# Nanobody substitutions against archaeal SepF

The target is SepF, an archaeal cell division protein. The site combines a helical face with neighbouring strands and loops, and the binder is a 126-residue nanobody.

Target sequence: MFGFFSRKKEEENEKENKEKETEEFQRENKEIIALSVSSKEDLKEALDEFKKGIPTLIGLQGFKKNGLGTTKSLVEELLSFTKKRRGNILGVGKDYLLLTPEHYTLRVQEF

Starting nanobody: DVQLVESGGGLVQAGGSLRLSCAASGFTSSFLIMYWGRQAPGKGREWVSGIDGIGDTTAYASSVKGRFTISRDNAKNTLYLQMNNLKPEDTALYYCVKWVLRQGPNGVLSEPYDYWGQGTQVTVSS

The predicted pose of the binder on its target:
Amino acid sequence: MFGFFSRKKEEENEKENKEKETEEFQRENKEIIALSVSSKEDLKEALDEFKKGIPTLIGLQGFKKNGLGTTKSLVEELLSFTKKRRGNILGVGKDYLLLTPEHYTLRVQEF
Amino acid sequence: DVQLVESGGGLVQAGGSLRLSCAASGFTSSFLIMYWGRQAPGKGREWVSGIDGIGDTTAYASSVKGRFTISRDNAKNTLYLQMNNLKPEDTALYYCVKWVLRQGPNGVLSEPYDYWGQGTQVTVSS
Repeated sequence: MFGFFSRKKEEENEKENKEKETEEFQRENKEIIALSVSSKEDLKEALDEFKKGIPTLIGLQGFKKNGLGTTKSLVEELLSFTKKRRGNILGVGKDYLLLTPEHYTLRVQEF
Repeated sequence: DVQLVESGGGLVQAGGSLRLSCAASGFTSSFLIMYWGRQAPGKGREWVSGIDGIGDTTAYASSVKGRFTISRDNAKNTLYLQMNNLKPEDTALYYCVKWVLRQGPNGVLSEPYDYWGQGTQVTVSS
């Protein structure tokens, strides 16, 4: 099932002349960064992207090899970090977290 | 409501084996981790072993690695701990714990939550 991540085509949903938030009245490219995190160094990079205001999908399958207790603590730290910045966090499947910065709205549709 | 019911504890001689079970019921969630903790008399709680929601990632405290095996039966939503070569220092009250990210309103915000069982006593005599 290819959920809301396939919405990256949202920026070209035929609204190329996107009503305009930019001064040049041109479509601004938006990024979503997906990262596999296997270490604390990888995590730092993922958080740096989030701090820049980029929605960040974090895969933790590789990190679980450092221990499930450590992984649990990491997830709780990410929740706290994200909430302090008025962002949101969504668990996706069993190994992924989607972090959204402030000014993004997550809509979750259940079928 | 989430309910966790442990069983399988008891008195056993050093070198013996026990199998603990934890029947879990309740909600579906993302990032499910189940684990066993224990508390020996006069000591704080100690993490023993954990397993992720699909059962393909397991972890063990160094004091039990090689002797204990965690597993789960997803169809029965039951967690197991096979304890072999038991030692007197394994004597403790053993807790089953279910850690989940609960979805908030509209499914957007996840919150961590631990559900704890009542515990089952394991006593290993020398």

Numbering runs sequentially along each chain, without an antibody scheme. All structures and outcomes here come from computation, so "above" and "below" compare predicted interfaces, not measured affinities.

At the start, the nanobody's CDR1 residue F31 lies against SepF L60 and K94 to L97. CDR2 reaches SepF K64, L68 and K94, while CDR3 covers the helix from K72 to L79 and extends to N88 and L106. Each mutant is built on the best design so far, called the working design, and compared with it.

## G50L

With G50L, the modelled interface deteriorates. This CDR2 glycine only grazes SepF L68, and the leucine mutant has no reliable pose. There may be too little room for a large side chain, so glycine stays.

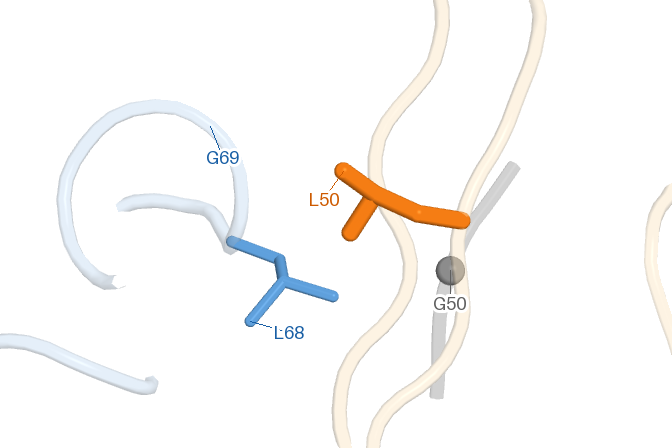
G50L near SepF L68 and G69, with the old side chain in gray, the new one in orange and target residues in blue. Each close-up shows one of several predicted models, with close polar atoms joined by dashes; the text goes by what most predictions agree on, which may be fewer bonds.

## L32F, M34D, D52I and V108Q

Together, L32F, M34D, D52I and V108Q score above the start and become the working design. In CDR2, D52 has a salt bridge to SepF K64 but also sits near the like-charged D95. Isoleucine gives up both and packs on SepF L68 and T71, plausibly a better match for that helical surface.

In CDR3, position 108 trades packing on SepF N88 and L106 for a backbone hydrogen bond to N88. CDR1 positions 32 and 34 have no consistent target contact before or after. The pose also shifts, with binder D56 now pairing with SepF K64 and W99 losing its hydrogen bond to SepF E76. No single substitution can take the credit.

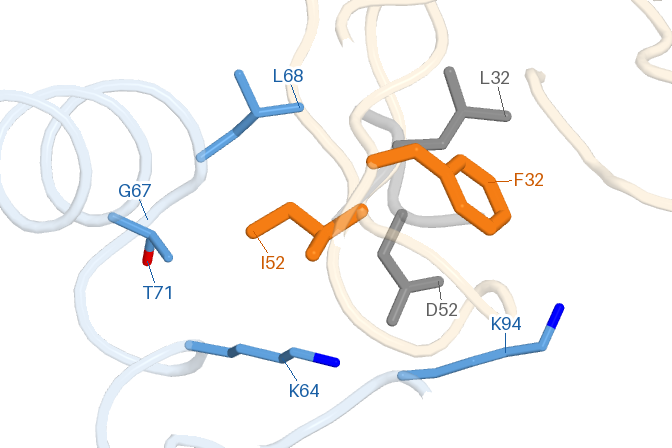
D52I and L32F, shown with SepF K64, G67, L68, T71 and K94.

## S30F, F32W, I33R and T57A

The mutant carrying S30F, F32W, I33R and T57A scores far below the working design and cannot be placed confidently. In CDR1, I33 packs on SepF L68 and K72, where arginine could bring unwelcome positive charge. In CDR2, alanine lacks the hydroxyl of T57, which hydrogen-bonds to SepF K64's backbone. Positions 30 and 32 add bulk where there is little or no contact. Any of the four could contribute, and none is kept.

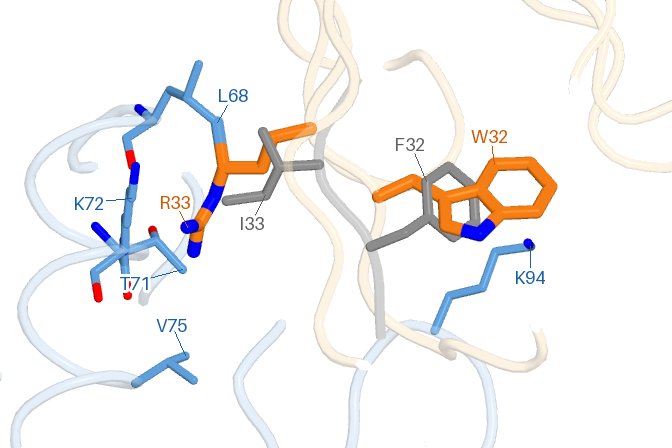
I33R and F32W, shown with SepF L68, T71, K72, V75 and K94.

## S110T

S110T scores below the working design. This CDR3 serine sits against a SepF strand, bonding through its backbone to N88, packing on I89 and hydrogen-bonding to I89's backbone. Threonine keeps a hydroxyl but yields no dependable pose, perhaps because its extra methyl crowds the strand.

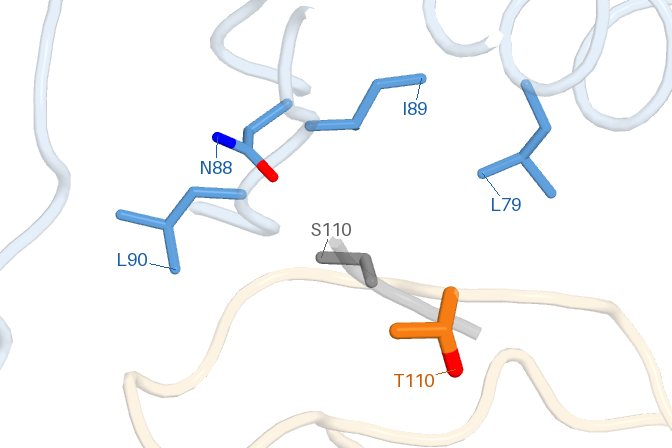
S110T beside SepF L79, N88, I89 and L90.

## S110V

The modelled interface deteriorates sharply with S110V, and again the pose is uncertain. Valine is branched like threonine but has no hydroxyl to offer SepF I89's backbone. The larger drop suggests that both shape and hydrogen bonding matter, and serine stays.

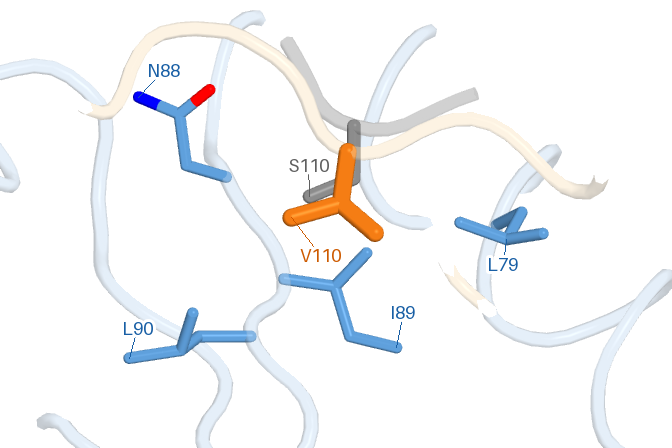
S110V beside SepF L79, N88, I89 and L90.

## L101V

Shortening this CDR3 side chain with L101V puts the mutant below the working design. Leucine packs on SepF L79 and I89, a hydrophobic patch between helix and strand. Valine gives no trustworthy pose and may simply not reach far enough.

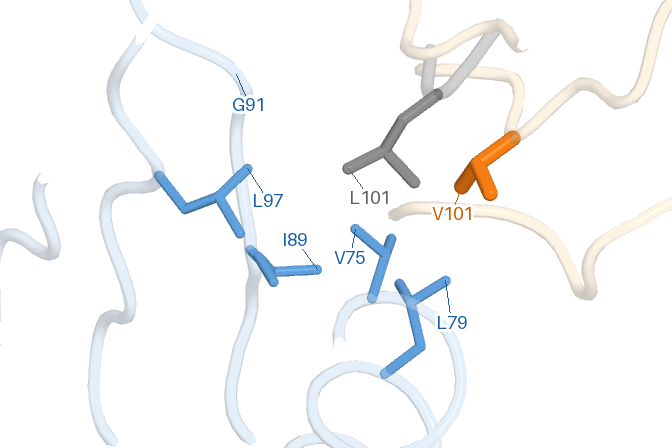
L101V among SepF V75, L79, I89, G91 and L97.

## L101F

L101F also scores below the working design, with no well-defined pose. Phenylalanine is hydrophobic enough for SepF L79 and I89, but larger and flatter. Taken with valine, this suggests that the patch selects for shape, so leucine remains.

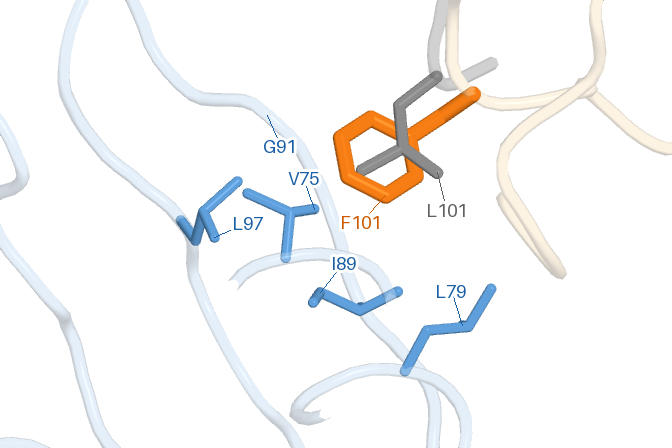
L101F among SepF V75, L79, I89, G91 and L97.

## I54W

With I54W, the modelled interface improves greatly, and tryptophan is carried forward. Both residues at this CDR2 position pack on SepF K94. A broad indole ring can cover more of a lysine's aliphatic stem and interact with its charge, which may explain the gain. It comes even though binder T57 loses its hydrogen bond to SepF K64's backbone and binder D56 approaches the like-charged SepF D95.

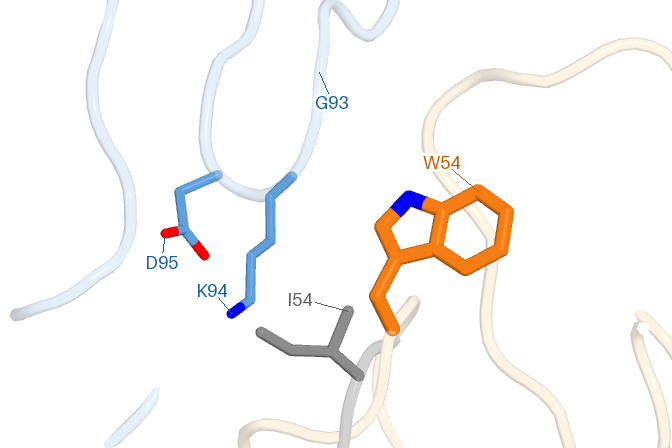
I54W next to SepF G93, K94 and D95.

## S30F

On its own, S30F scores below the working design and is dropped. The CDR1 serine now packs on SepF L90 and hydrogen-bonds to the backbone of G91. Phenylalanine packs on SepF G91 and V108 but cannot make that bond. Binder D56 also loses its salt bridge to SepF K64, and Q103 its bond to SepF L106's backbone. The new packing apparently does not compensate.

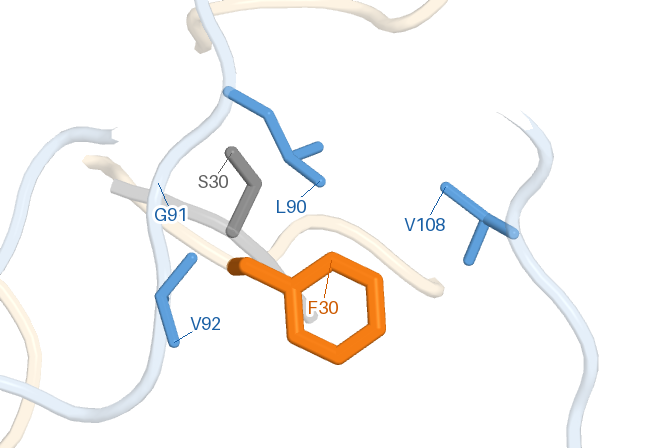
S30F near SepF L90, G91, V92 and V108.

## G107N

G107N leaves the modelled interface essentially unchanged. This CDR3 glycine brushes SepF N88 and L106, and asparagine is just as peripheral beside T105 and L106. Binder T28 picks up packing on SepF E110 without evident benefit, and the working design keeps glycine.

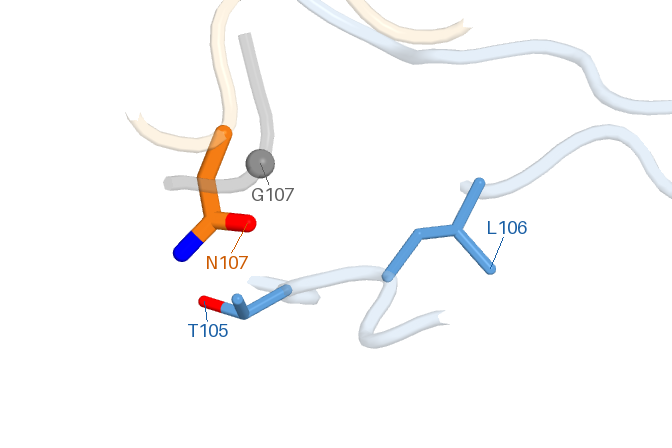
G107N near SepF T105 and L106.

## S110Q

The modelled interface deteriorates with S110Q. Glutamine keeps the backbone bond to SepF N88 and the packing on I89, but loses serine's further hydrogen bonds to N88 and I89's backbone. Binder L101 trades SepF I89 for V75, and Q103 loses its bond to SepF L106. Polarity alone seems insufficient; the short serine probably places its hydroxyl where the strand can use it.

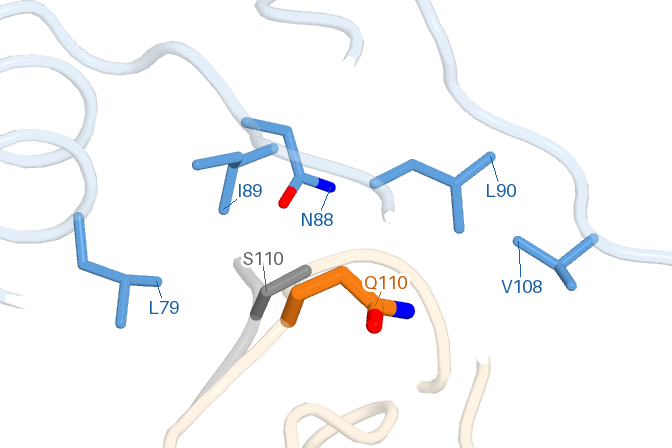
S110Q with SepF L79, N88, I89, L90 and V108.

## I52Y

I52Y scores far below the working design. Tyrosine packs on the same SepF residues as isoleucine, K64, L68 and T71, and binder F31 even gains contact with SepF G91. The contacts do not explain the drop, though a bulky, polar-tipped ring may fit this spot poorly. Isoleucine stays.

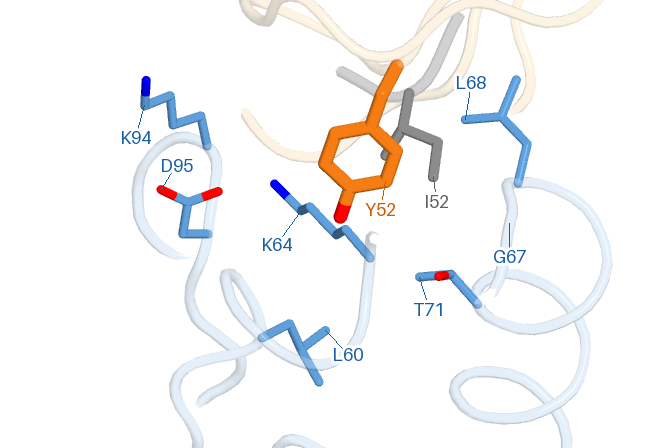
I52Y with SepF L60, K64, G67, L68, T71, K94 and D95.

## Q103L

Q103L scores about level with the working design and is not adopted. In CDR3, glutamine packs on SepF L106 and hydrogen-bonds to its backbone, whereas leucine only packs. Either that bond contributes little or hydrophobic contact makes up for it.

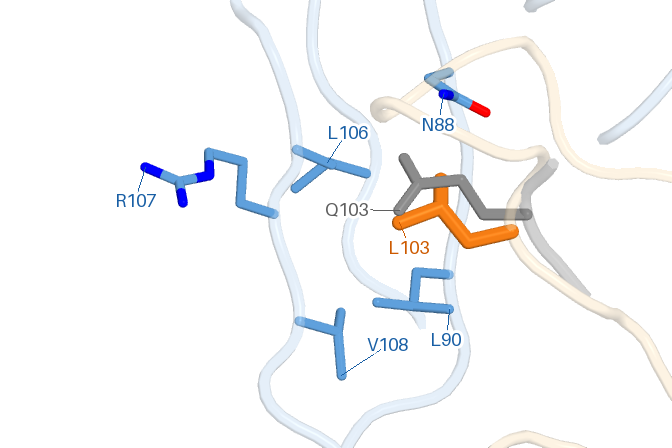
Q103L with SepF N88, L90, L106, R107 and V108.

## P112A

The modelled interface improves with P112A, which joins the working design. The CDR3 proline packs on SepF L79, while alanine hardly reaches it. Elsewhere, binder T28 gains packing on SepF E110 and L109 on SepF R86, although D56 loses its salt bridge to SepF K64. Removing proline's backbone constraint may let the loop settle more favorably.

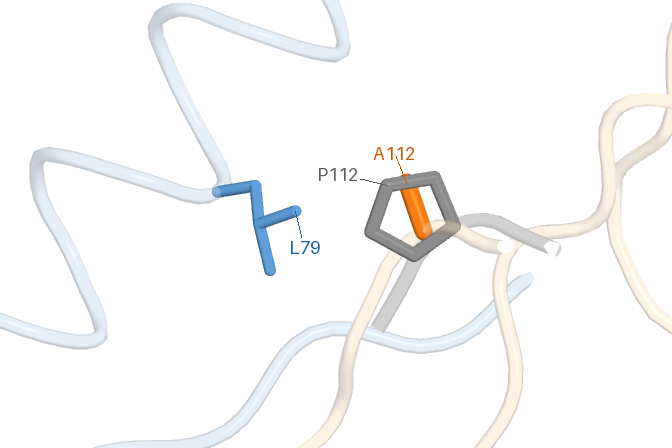
P112A beside SepF L79.

## I33P, G50L, I52V and Q103N

Combining I33P, G50L, I52V and Q103N drops the mutant far below the working design, with no convincing pose. Proline could distort CDR1 where I33 meets SepF L68 and K72. Valine shortens the side chain facing SepF K64, L68 and T71, and asparagine shortens the one reaching SepF L106. G50L has already scored poorly alone in the starting design, but the blame cannot be apportioned here.

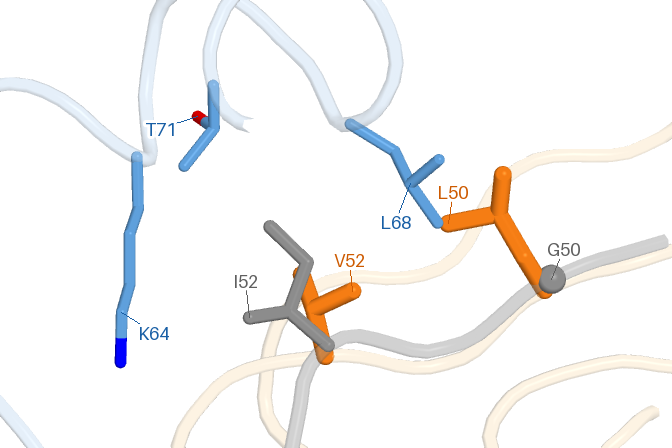
I52V and G50L, laid onto the earlier design's pose, with SepF K64, L68 and T71.

## S110T with W54 and A112 present

In this background, S110T makes the modelled interface deteriorate steeply. The pose shifts, and threonine only skims SepF L79, losing all of serine's contacts with N88 and I89. Binder L109 forms a backbone bond with SepF I89 and W99 regains its bond to E76, but CDR1 loses its contacts with SepF E110 and L97. Branching at this position again appears to suit the strand poorly.

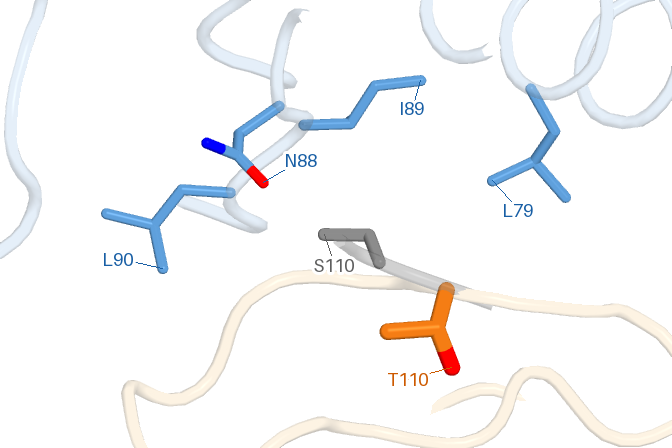
S110T in this background, with SepF L79, N88, I89 and L90.

## W99D

W99D scores far below the working design, and its pose is unresolved. The CDR3 tryptophan spans SepF K72, V75 and E76. Aspartate might in principle pair with K72, but it removes the broad packing surface and would put negative charge near E76, both likely costs.

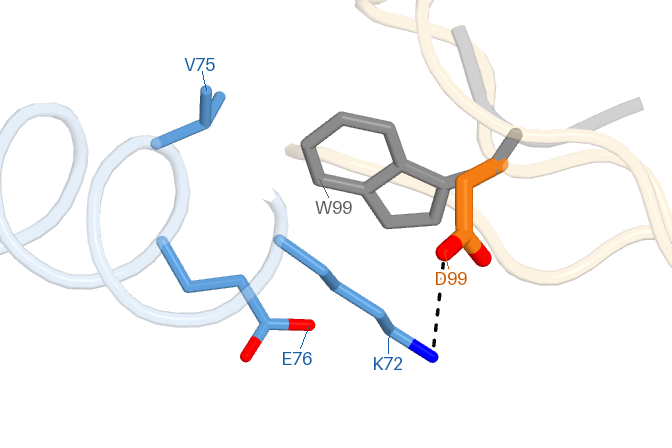
W99D with SepF K72, V75 and E76.

## What SepF wants from a binder

The best design overall is the P112A mutant, which also carries L32F, M34D, D52I, I54W and V108Q. It scores far above the start, with a confidently predicted interface.

Final nanobody: DVQLVESGGGLVQAGGSLRLSCAASGFTSSFFIDYWGRQAPGKGREWVSGIIGWGDTTAYASSVKGRFTISRDNAKNTLYLQMNNLKPEDTALYYCVKWVLRQGPNGQLSEAYDYWGQGTQVTVSS

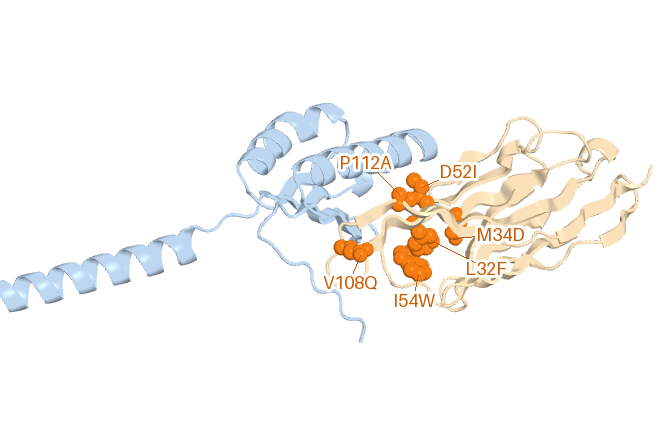
The final complex, with SepF in pale blue, the nanobody in pale orange and side chains that differ from the start as orange spheres.

The predictions favor shape-matched hydrophobic packing along SepF's helical face: binder W99 across K72, V75 and E76, a medium aliphatic I52 on K64, L68 and T71, and L101 between L79 and I89. They also favor a large aromatic at binder position 54 against SepF K94. Binder F31, I33 and Y35 add packing, and E111 forms a salt bridge with SepF K83, though none is tested alone.

Along the SepF strand, the models prefer small hydrogen-bonding side chains: serine at binder position 110 for N88 and I89, and serine over phenylalanine at 30. Alanine is favored over proline at binder position 112, while 103 and 107 tolerate the single substitutions tried.

The changes predicted to hurt are leucine at binder position 50, tyrosine at 52, aspartate at 99, a smaller or aromatic side chain at 101, and a branched or longer one at 110.